Target, a HEAT repeat domain-containing protein from bacteria: MTIIDKLATSLHRKDEGPNQELAKEIANRDDRAAVKELVDNLHHSDKNIQSDCIKVLYEIGDLQPSLIAEYIQEFVAMLDHKNNRLVWGL

Starting binder, a minibinder of 68 residues: MTVDEFFKLPGNFESAREKVIELMEEVREKIKDIDPDDEDDRNAYMIYKIIEPWGTNMMEEIDAKENQ

Structure prediction before any mutation:
């Protein structure tokens, strides 16, 4: 079972409970591999999975910012993708 | 930039603060044109909300180390 299998979308849930519980587990266990898996899926083709990964990473960052700190440049780069598409897509 | 990267520059807490501030200003510039009503922009807004606590935490850790 992967981290993606525990996301609200994968459990066919519409509430944030599964994502919040997963974030608490990851933060409490200092689970750096789980954080990497979430980051690796930020470009997932299913936008619901992508959105859930972002939500879990948000909750992790609020609980234990040190877990997401090494990925800060990846998060900043995601902001460039949105802005760059707007610039070039016209 | 991680906490460890900032504290490999010993004895210069003001430079560490400046680096955090510069990154957060870059982030604010990148999000200035976000449309909250666009679903794709909502994800960008949430990414910004991941980055915001990192910036706060870095400033607090720099302050704590300076006061040791």
């Amino acid at each position: 079972m992967t981290i993606i299998d525990k996301l609200a979308t994968s459990l066919h849930r519409k509430d944030e409970g599964p994502n919040q519980e997963l974030a608490k587990e990851i933060a409490n266990r200092d689970d750096r591999a789980a954080v990497k898996e979430l980051v690796d899926n930020l470009h997932h083709s299913d936008k619901n999975i992508q959105s859930d990964c972002i939500k879990v990473l948000y909750e992790i960052g609020d609980l234990q910012p040190s877990l997401i700190a090494e990925y800060i440049q990846e998060f900043v780069a995601m902001l460039d993708h949105k802005n760059n598409r707007l610039v070039w897509g016209l | 930039m991680t906490v460890d990267e900032f504290f490999k520059l010993p004895g210069n807490f003001e430079s560490a603060r400046e680096k955090v501030i510069e990154l957060m200003e870059e982030v604010r510039e990148k999000i200035k044109d976000i449309d909250p009503d666009d679903e794709d922009d909502r994800n960008a807004y949430m990414i910004y909300k991941i980055i915001e606590p990192w910036g706060t935490n870095m400033m607090e850790e720099i302050d704590a180390k300076e006061n040791q």

HEAT repeats are pairs of helices that stack side by side into an elongated scaffold. Where does this binder sit on one? Mostly on a greasy stretch of the target's helices, formed by I54, L57, Y58, I68, A69, I72, F75, V76 and L79, with P65 at one end and charged residues, K47, D80 and R85, around the edge.

The binder's helix 3 does most of the work. Its I47, I50, I51 and W54 cover the greasy stretch, M46 and K49 rest on Y58, N43 hydrogen-bonds to Q50, and D40 forms salt bridges with K47 and R85. Helix 2 adds V27 and I31 against L79, and K30, which pairs with D80. No binding has been measured: the structures and the verdicts drawn from them are all computed.

## Step 1: I47→E and N57→Y

What happens when helix 3 takes a glutamate at position 47, in its middle, and a tyrosine at position 57, near its end?

Result: the pair is predicted to bind worse, and the parent sequence stays as it is. I47 rests on the target's I54, F75 and L79, while E47 keeps none of these and touches only M78. Y57 does better than N57, adding S66 and A69 to P65. The likely cost is a charge placed against a greasy surface, though the two replacements are not separated here.

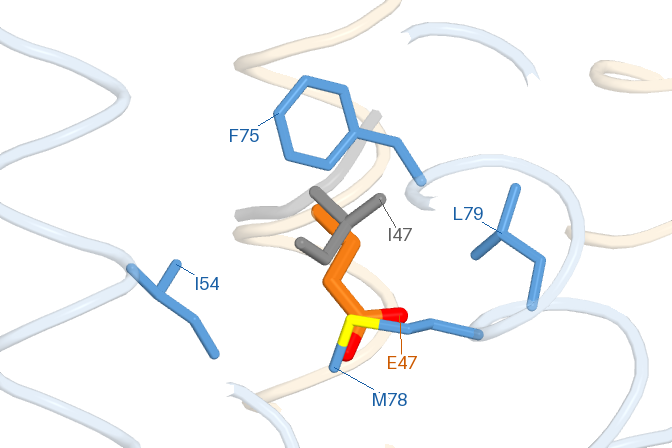
Close-up of I47→E, with the old side chain gray, the new one orange, and the target's I54, F75, M78 and L79 blue. Only one of the repeated predictions is pictured each time, with dashes for its possible hydrogen bonds; some don't hold up in repeat predictions, and the text doesn't count them.

## Step 2: D38→E and A44→L

Can a longer acid in the loop before helix 3, together with a larger greasy residue at position 44 in that helix, improve the parent sequence?

Result: binding is predicted to be about the same, so neither replacement is carried forward. L44 settles against the target's L79, which A44 only grazes. Residue 38 has no steady contact in either form. Elsewhere, N43 gains S51 while D40 loses its salt bridge with R85, so the new greasy contact may simply be offset.

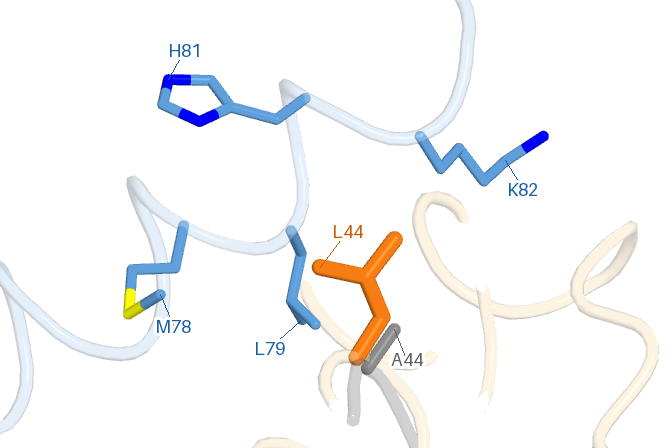
Close-up of A44→L with the target's M78, L79, H81 and K82.

## Step 3: D41→Y and I47→S

Position 47 comes up again, now with a small polar serine, alongside a tyrosine at position 41 near the start of helix 3. Does the interface tolerate them?

Result: no clear change is predicted, and the parent sequence stands. S47 gives up I54 and L79 but keeps F75 and adds M78. Y41 finds no steady partner, where D41 has only a light touch on K82. Around them, I34 reaches L79 and D38 hydrogen-bonds to H81, while I31 leaves L79 and D40 loses R85. These gains may balance the losses, so the result doesn't show that serine alone is harmless.

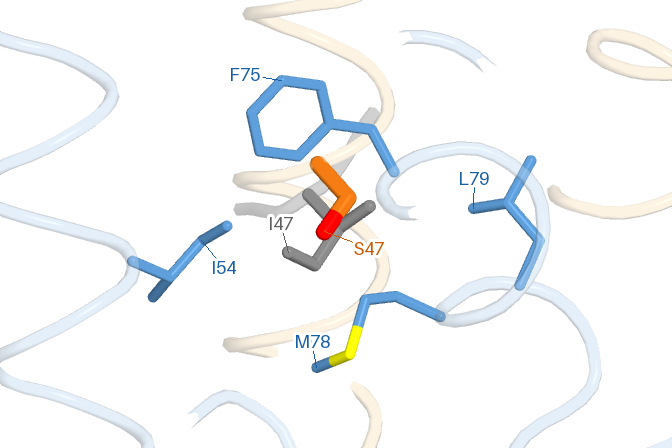
Close-up of I47→S with the target's I54, F75, M78 and L79.

## Step 4: D40→I and N57→Y

Tyrosine returns at position 57, this time with an isoleucine replacing the aspartate at position 40, at the start of helix 3. Which way does the prediction go?

Result: this double replacement is predicted to bind better and becomes the new parent sequence. D40's salt bridges with K47 and R85 disappear, and I40 merely rests on R85. At the other end of the helix, Y57 covers P65, S66 and A69, and the side chain of W54 now hydrogen-bonds to the backbone of A69. The broader aromatic contact plausibly outweighs the lost charge pairs, but the two replacements arrive together and share the credit.

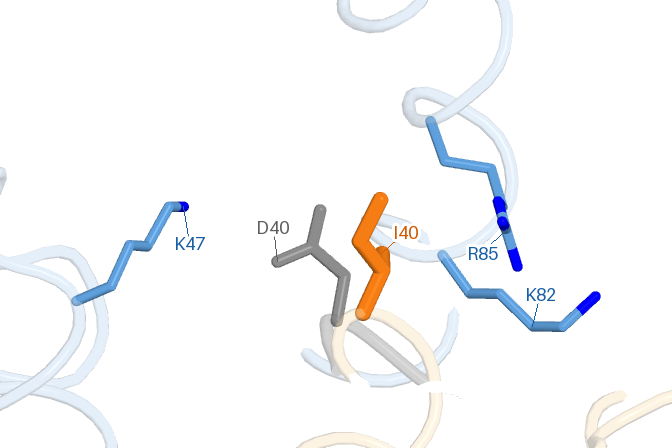
Close-up of D40→I with the target's K47, K82 and R85.

## Step 5: I34→V and I40→M

How much do the exact shapes of two greasy residues matter, one in the loop after helix 2 and one at position 40?

Result: hardly at all, by prediction; the design comes out about level and the parent sequence is kept. V34 loses I34's contact with K82. M40 brushes K47, R85 and W88 without settling on any of them. V27 and I51 also lose L79. Both replacements keep a greasy character, which may be why so little changes.

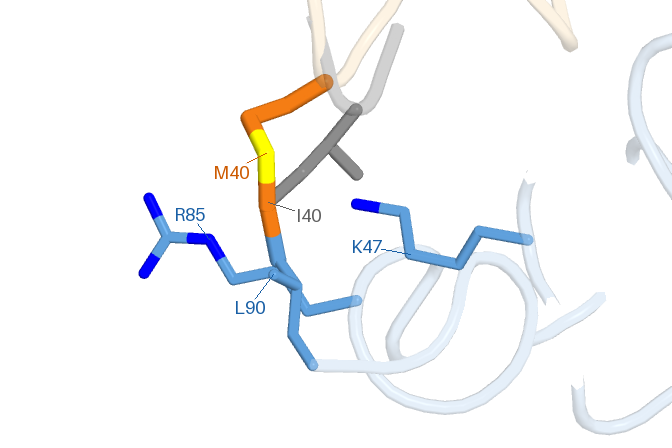
Close-up of I40→M with the target's K47, R85 and L90.

## Step 6: P53→I

Position 53 lies in helix 3, one residue before W54. What does a lone change from proline to isoleucine do there?

Result: it is predicted to bind better, and it joins the parent sequence. P53 has no steady contact with the target, whereas I53 lies against Y58, G61 and D62. A few contacts elsewhere fade, including K30 with V76 and I51 with L79. With no second replacement to share the credit, the gain belongs to I53, probably because it turns an idle position into a greasy contact.

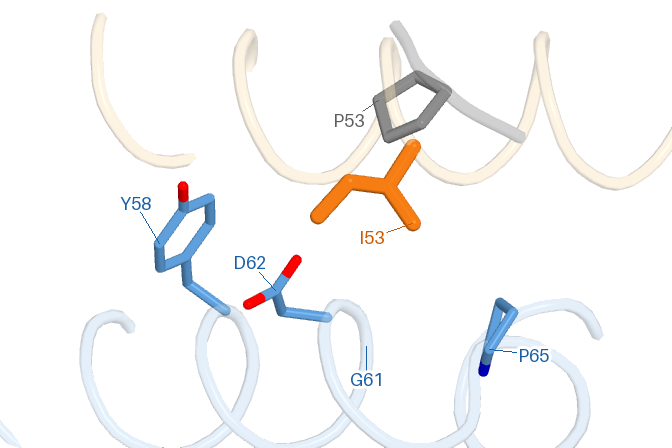
Close-up of P53→I with the target's Y58, G61, D62 and P65.

## Step 7: A44→N and Y57→L

If position 57 needs only a greasy side chain, leucine should serve as well as tyrosine. Does it, when asparagine also replaces A44?

Result: the design is predicted to bind worse, and the parent sequence is unchanged. L57 holds on to P65 but gives up S66 and A69. N44 gains L79. The binder also shifts on the target, moving L23 from I72 to L86 and costing T2 its contact with E70. The smaller reach of leucine is a plausible part of the loss, but the shift and the second replacement blur the picture.

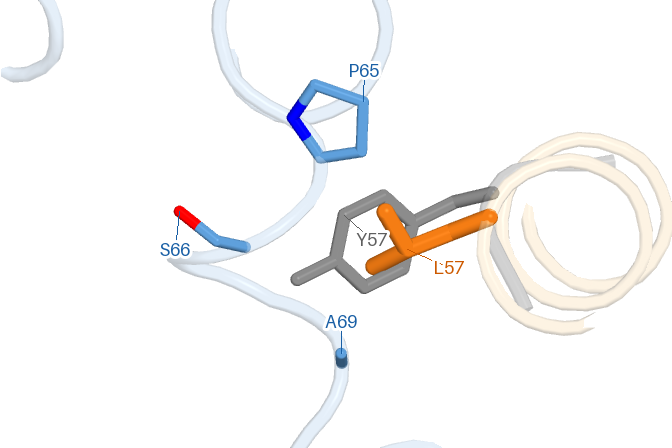
Close-up of Y57→L with the target's P65, S66 and A69.

## Step 8: L23→V and T56→K

Position 23 is in helix 2 and position 56 is near the end of helix 3. What follows from trimming the first to valine and giving the second a positive charge?

Result: the prediction barely moves, and the parent sequence carries on. L23 touches I72, V76 and W88, while V23 keeps only W88. Position 56 has no steady contact before or after. The lost contacts at position 23 seem to count for little, perhaps because valine is still greasy.

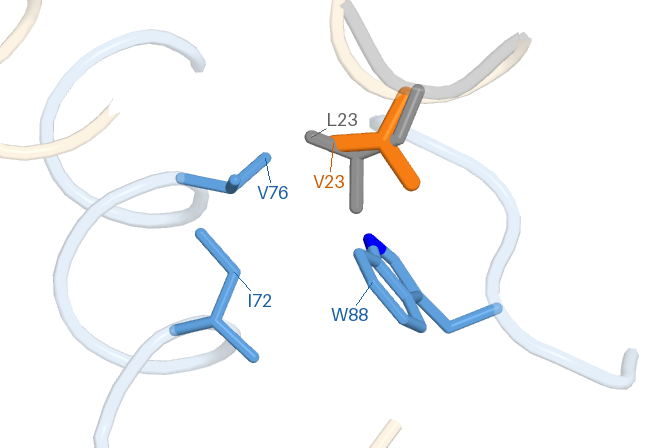
Close-up of L23→V with the target's I72, V76 and W88.

## Step 9: E22→D and V27→I

Is a slightly larger greasy residue at position 27 in helix 2 an advantage, with a shorter acid at position 22?

Result: no, the pair is predicted to bind worse and is set aside. V27 rests on L79, but I27 only skims V76 and L79. Residue 22 meets nothing steadily in either form. I31 also leaves L79 and L23 leaves I72, although I51 gains L79. The extra bulk may fit poorly here, but E22→D is not tested separately.

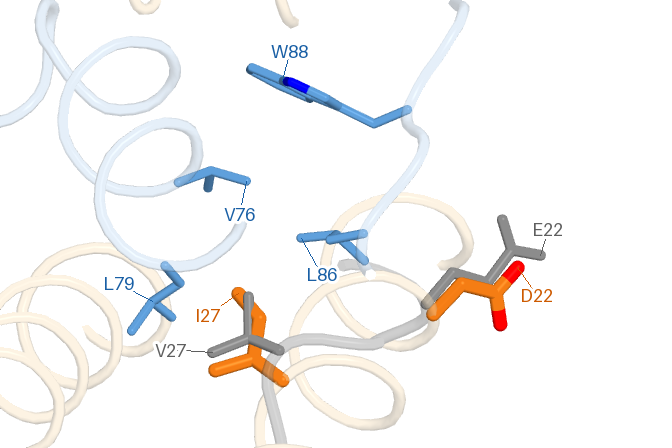
Close-up of V27→I and E22→D with the target's V76, L79, L86 and W88.

## Step 10: L23→A and I51→F

Now position 23 shrinks to alanine while position 51, in the middle of helix 3, grows to phenylalanine. Do the two sizes compensate?

Result: they don't; the prediction is for worse binding, and the parent sequence remains. A23 loses every steady contact that L23 makes with I72, V76 and W88. F51 keeps I72 and V76 but loses F75. Alanine is probably too short to reach the target, though the share owed to F51 is unknown.

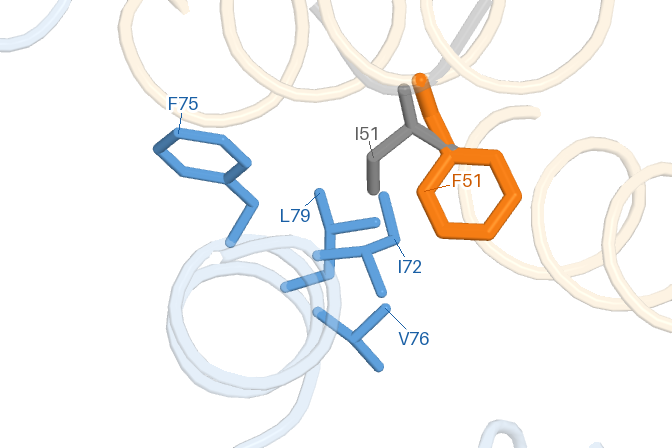
Close-up of I51→F with the target's I72, F75, V76 and L79.

## Step 11: I31→E and I50→L

What if helix 2 receives a glutamate at position 31 while helix 3 exchanges I50 for its isomer leucine?

Result: this pair is predicted to bind far worse, and the parent sequence is retained. E31 has no steady contact, where I31 rests on L79. L50 keeps L57 and F75, trading Y58 for I68. V27 also loses L79. The greasy-to-charged change is the more likely culprit, since leucine keeps much of the old contact, but the pair doesn't prove it.

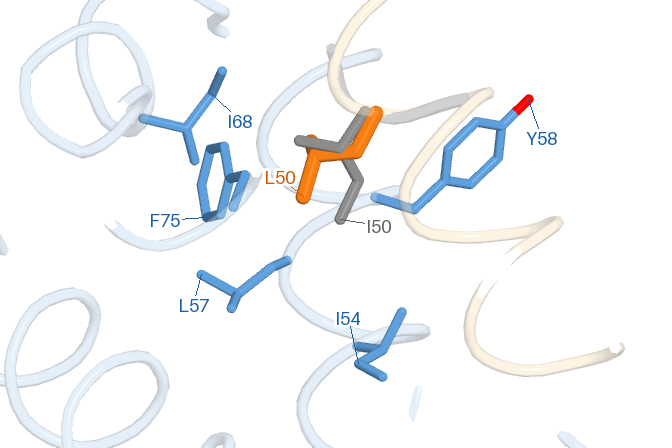
Close-up of I50→L with the target's I54, L57, Y58, I68 and F75.

## Step 12: I47→L

Leucine has the same size and greasiness as isoleucine. Is it an even exchange at position 47?

Result: apparently not, since this single replacement is predicted to bind worse and the parent sequence keeps I47. The contacts at the position don't explain why: both residues touch I54, F75, M78 and L79. Farther away, N43 loses its hydrogen bond to Q50 and V27 loses L79, while F6 and L9 gain L90.

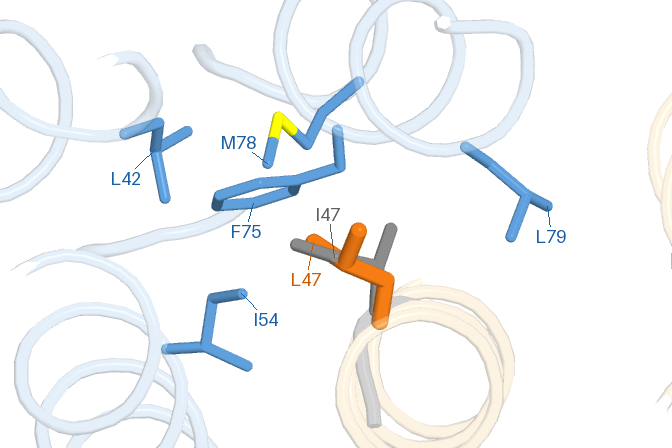
Close-up of I47→L with the target's L42, I54, F75, M78 and L79.

## Step 13: M1→T and I40→K

Two positions at the margin change together: the first residue of the chain becomes threonine, and position 40 becomes lysine. Does the edge of the interface matter?

Result: the combination is predicted to bind better and becomes the parent sequence. The contacts don't say why. T1 gives up M1's contact with Q73, including a hydrogen bond from the binder's backbone, and T2 loses E70. I40 has no steady partner in the parent sequence, and K40 only grazes K82. Neither replacement can be credited alone.

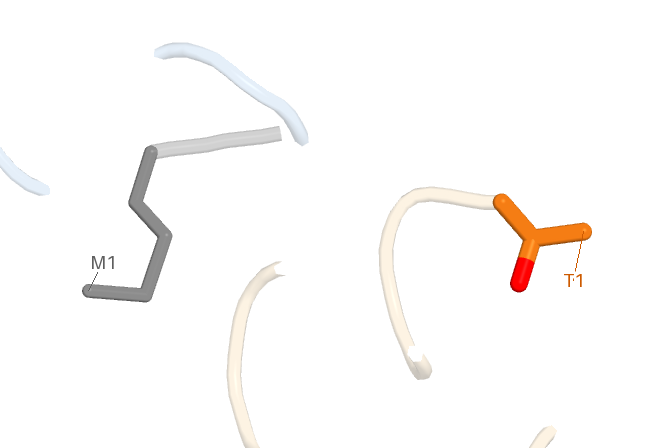
Close-up of M1→T, with the old binder laid onto the new pose and no target residue near enough to be drawn.

## Step 14: K30→A and I51→T

How much rests on the charge of K30 in helix 2, and on the greasy bulk of I51 in helix 3?

Result: less than their contacts suggest, as binding is predicted to be about the same; the parent sequence is not altered. A30 loses the salt bridge with D80 and only skims L79 and L86. T51 keeps I72 but drops F75 and V76. Meanwhile E26 forms a salt bridge with R85, which may make up for part of the loss.

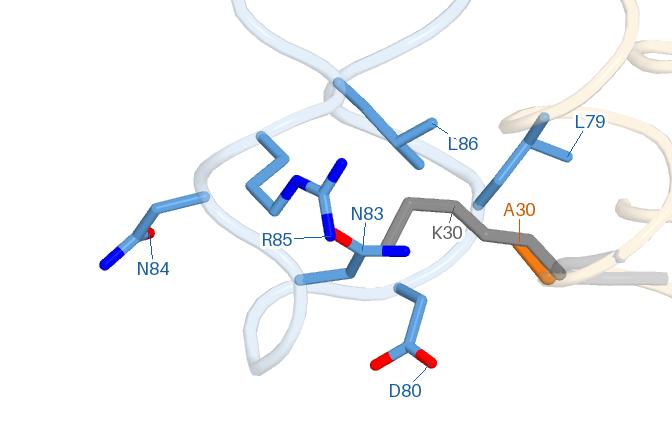
Close-up of K30→A with the target's L79, D80, N83, N84, R85 and L86.

## Step 15: E26→D and M46→F

Would an aromatic ring at position 46 in helix 3 suit the target's Y58, with a shorter acid at position 26 in helix 2?

Result: the two together are predicted to bind worse, so the parent sequence holds. F46 keeps Y58 and adds K55, and D26 keeps L86 and adds R85, so the changed positions lose nothing. The losses lie nearby: K30's salt bridge with D80, and I31's contact with L79. Why they follow is unclear.

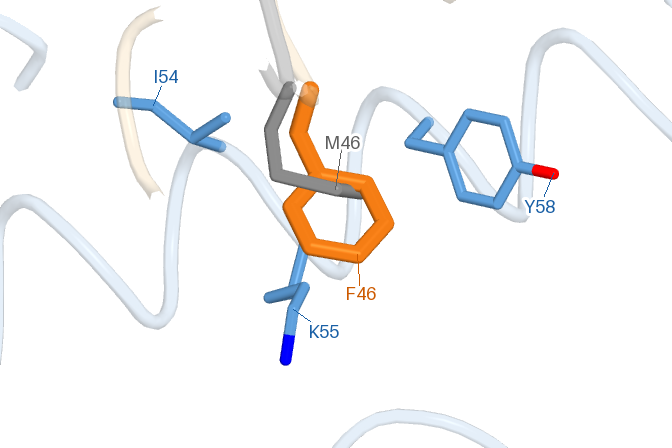
Close-up of M46→F with the target's I54, K55 and Y58.

## Step 16: L23→V

Valine at position 23 returns, now alone. Does it make a difference without a partner?

Result: it is predicted to perform about the same, and the parent sequence keeps L23. Both side chains rest on I72, which fits the small effect.

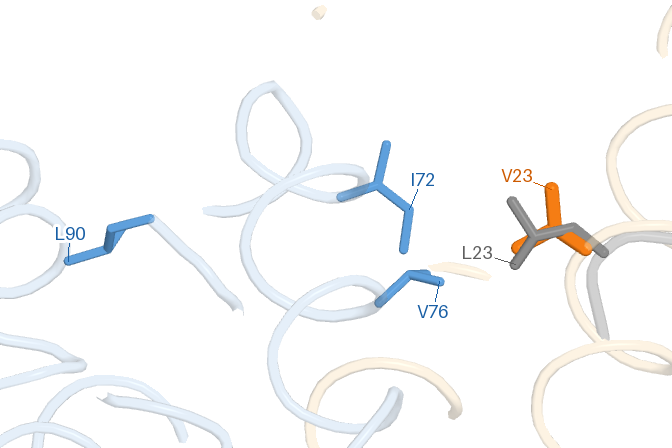
Close-up of L23→V with the target's I72, V76 and L90.

## The best design

The overall best is the parent sequence set at step 13. It differs from the starting binder by M1→T, D40→K, P53→I and N57→Y, and is predicted to bind far better.

Best design: TTVDEFFKLPGNFESAREKVIELMEEVREKIKDIDPDDEKDRNAYMIYKIIEIWGTYMMEEIDAKENQ

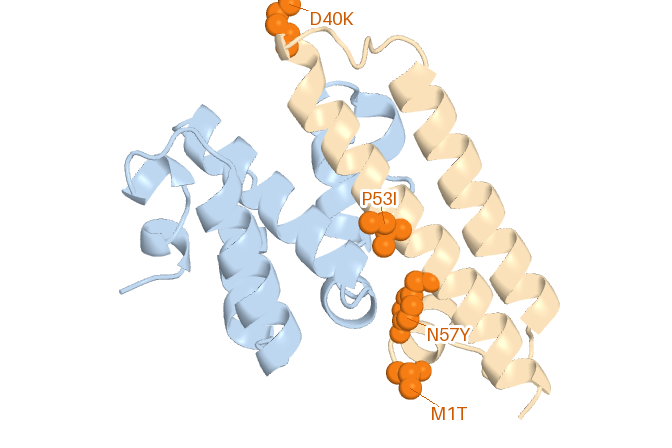
The whole final complex, with the target pale blue, the binder pale orange, and the side chains that differ from the start as orange spheres.

## What this target wants from a binder

The predictions favor a greasy helix 3 laid along the target's I54, Y58, I72, F75 and L79. At position 47, isoleucine is the safest choice: leucine alone does worse, glutamate does worse in a pair, and serine is neutral in a pair. I50 and W54 belong to the same surface, though leucine at 50 is tested only beside a damaging partner and W54 is never replaced.

The end of that helix offers the clearest opening. Isoleucine at 53 gains by itself against Y58, G61 and D62. Tyrosine at 57 spans P65, S66 and A69, and appears in one better pair and one worse pair, so its support is good but not isolated.

Helix 2 should stay greasy where it faces L79 and I72. Position 23 accepts valine, but alanine there belongs to a worse pair. V27 and I31 are best left alone, and a charge at 31 is the main suspect in the largest predicted loss.

The charged edge is more forgiving. Position 40 does not need its original acid, and K30's salt bridge with D80 can go without a clear penalty when I51 also changes. Above all, avoid placing acids against the greasy center, and don't assume that more contact, or a similar shape, means better predicted binding.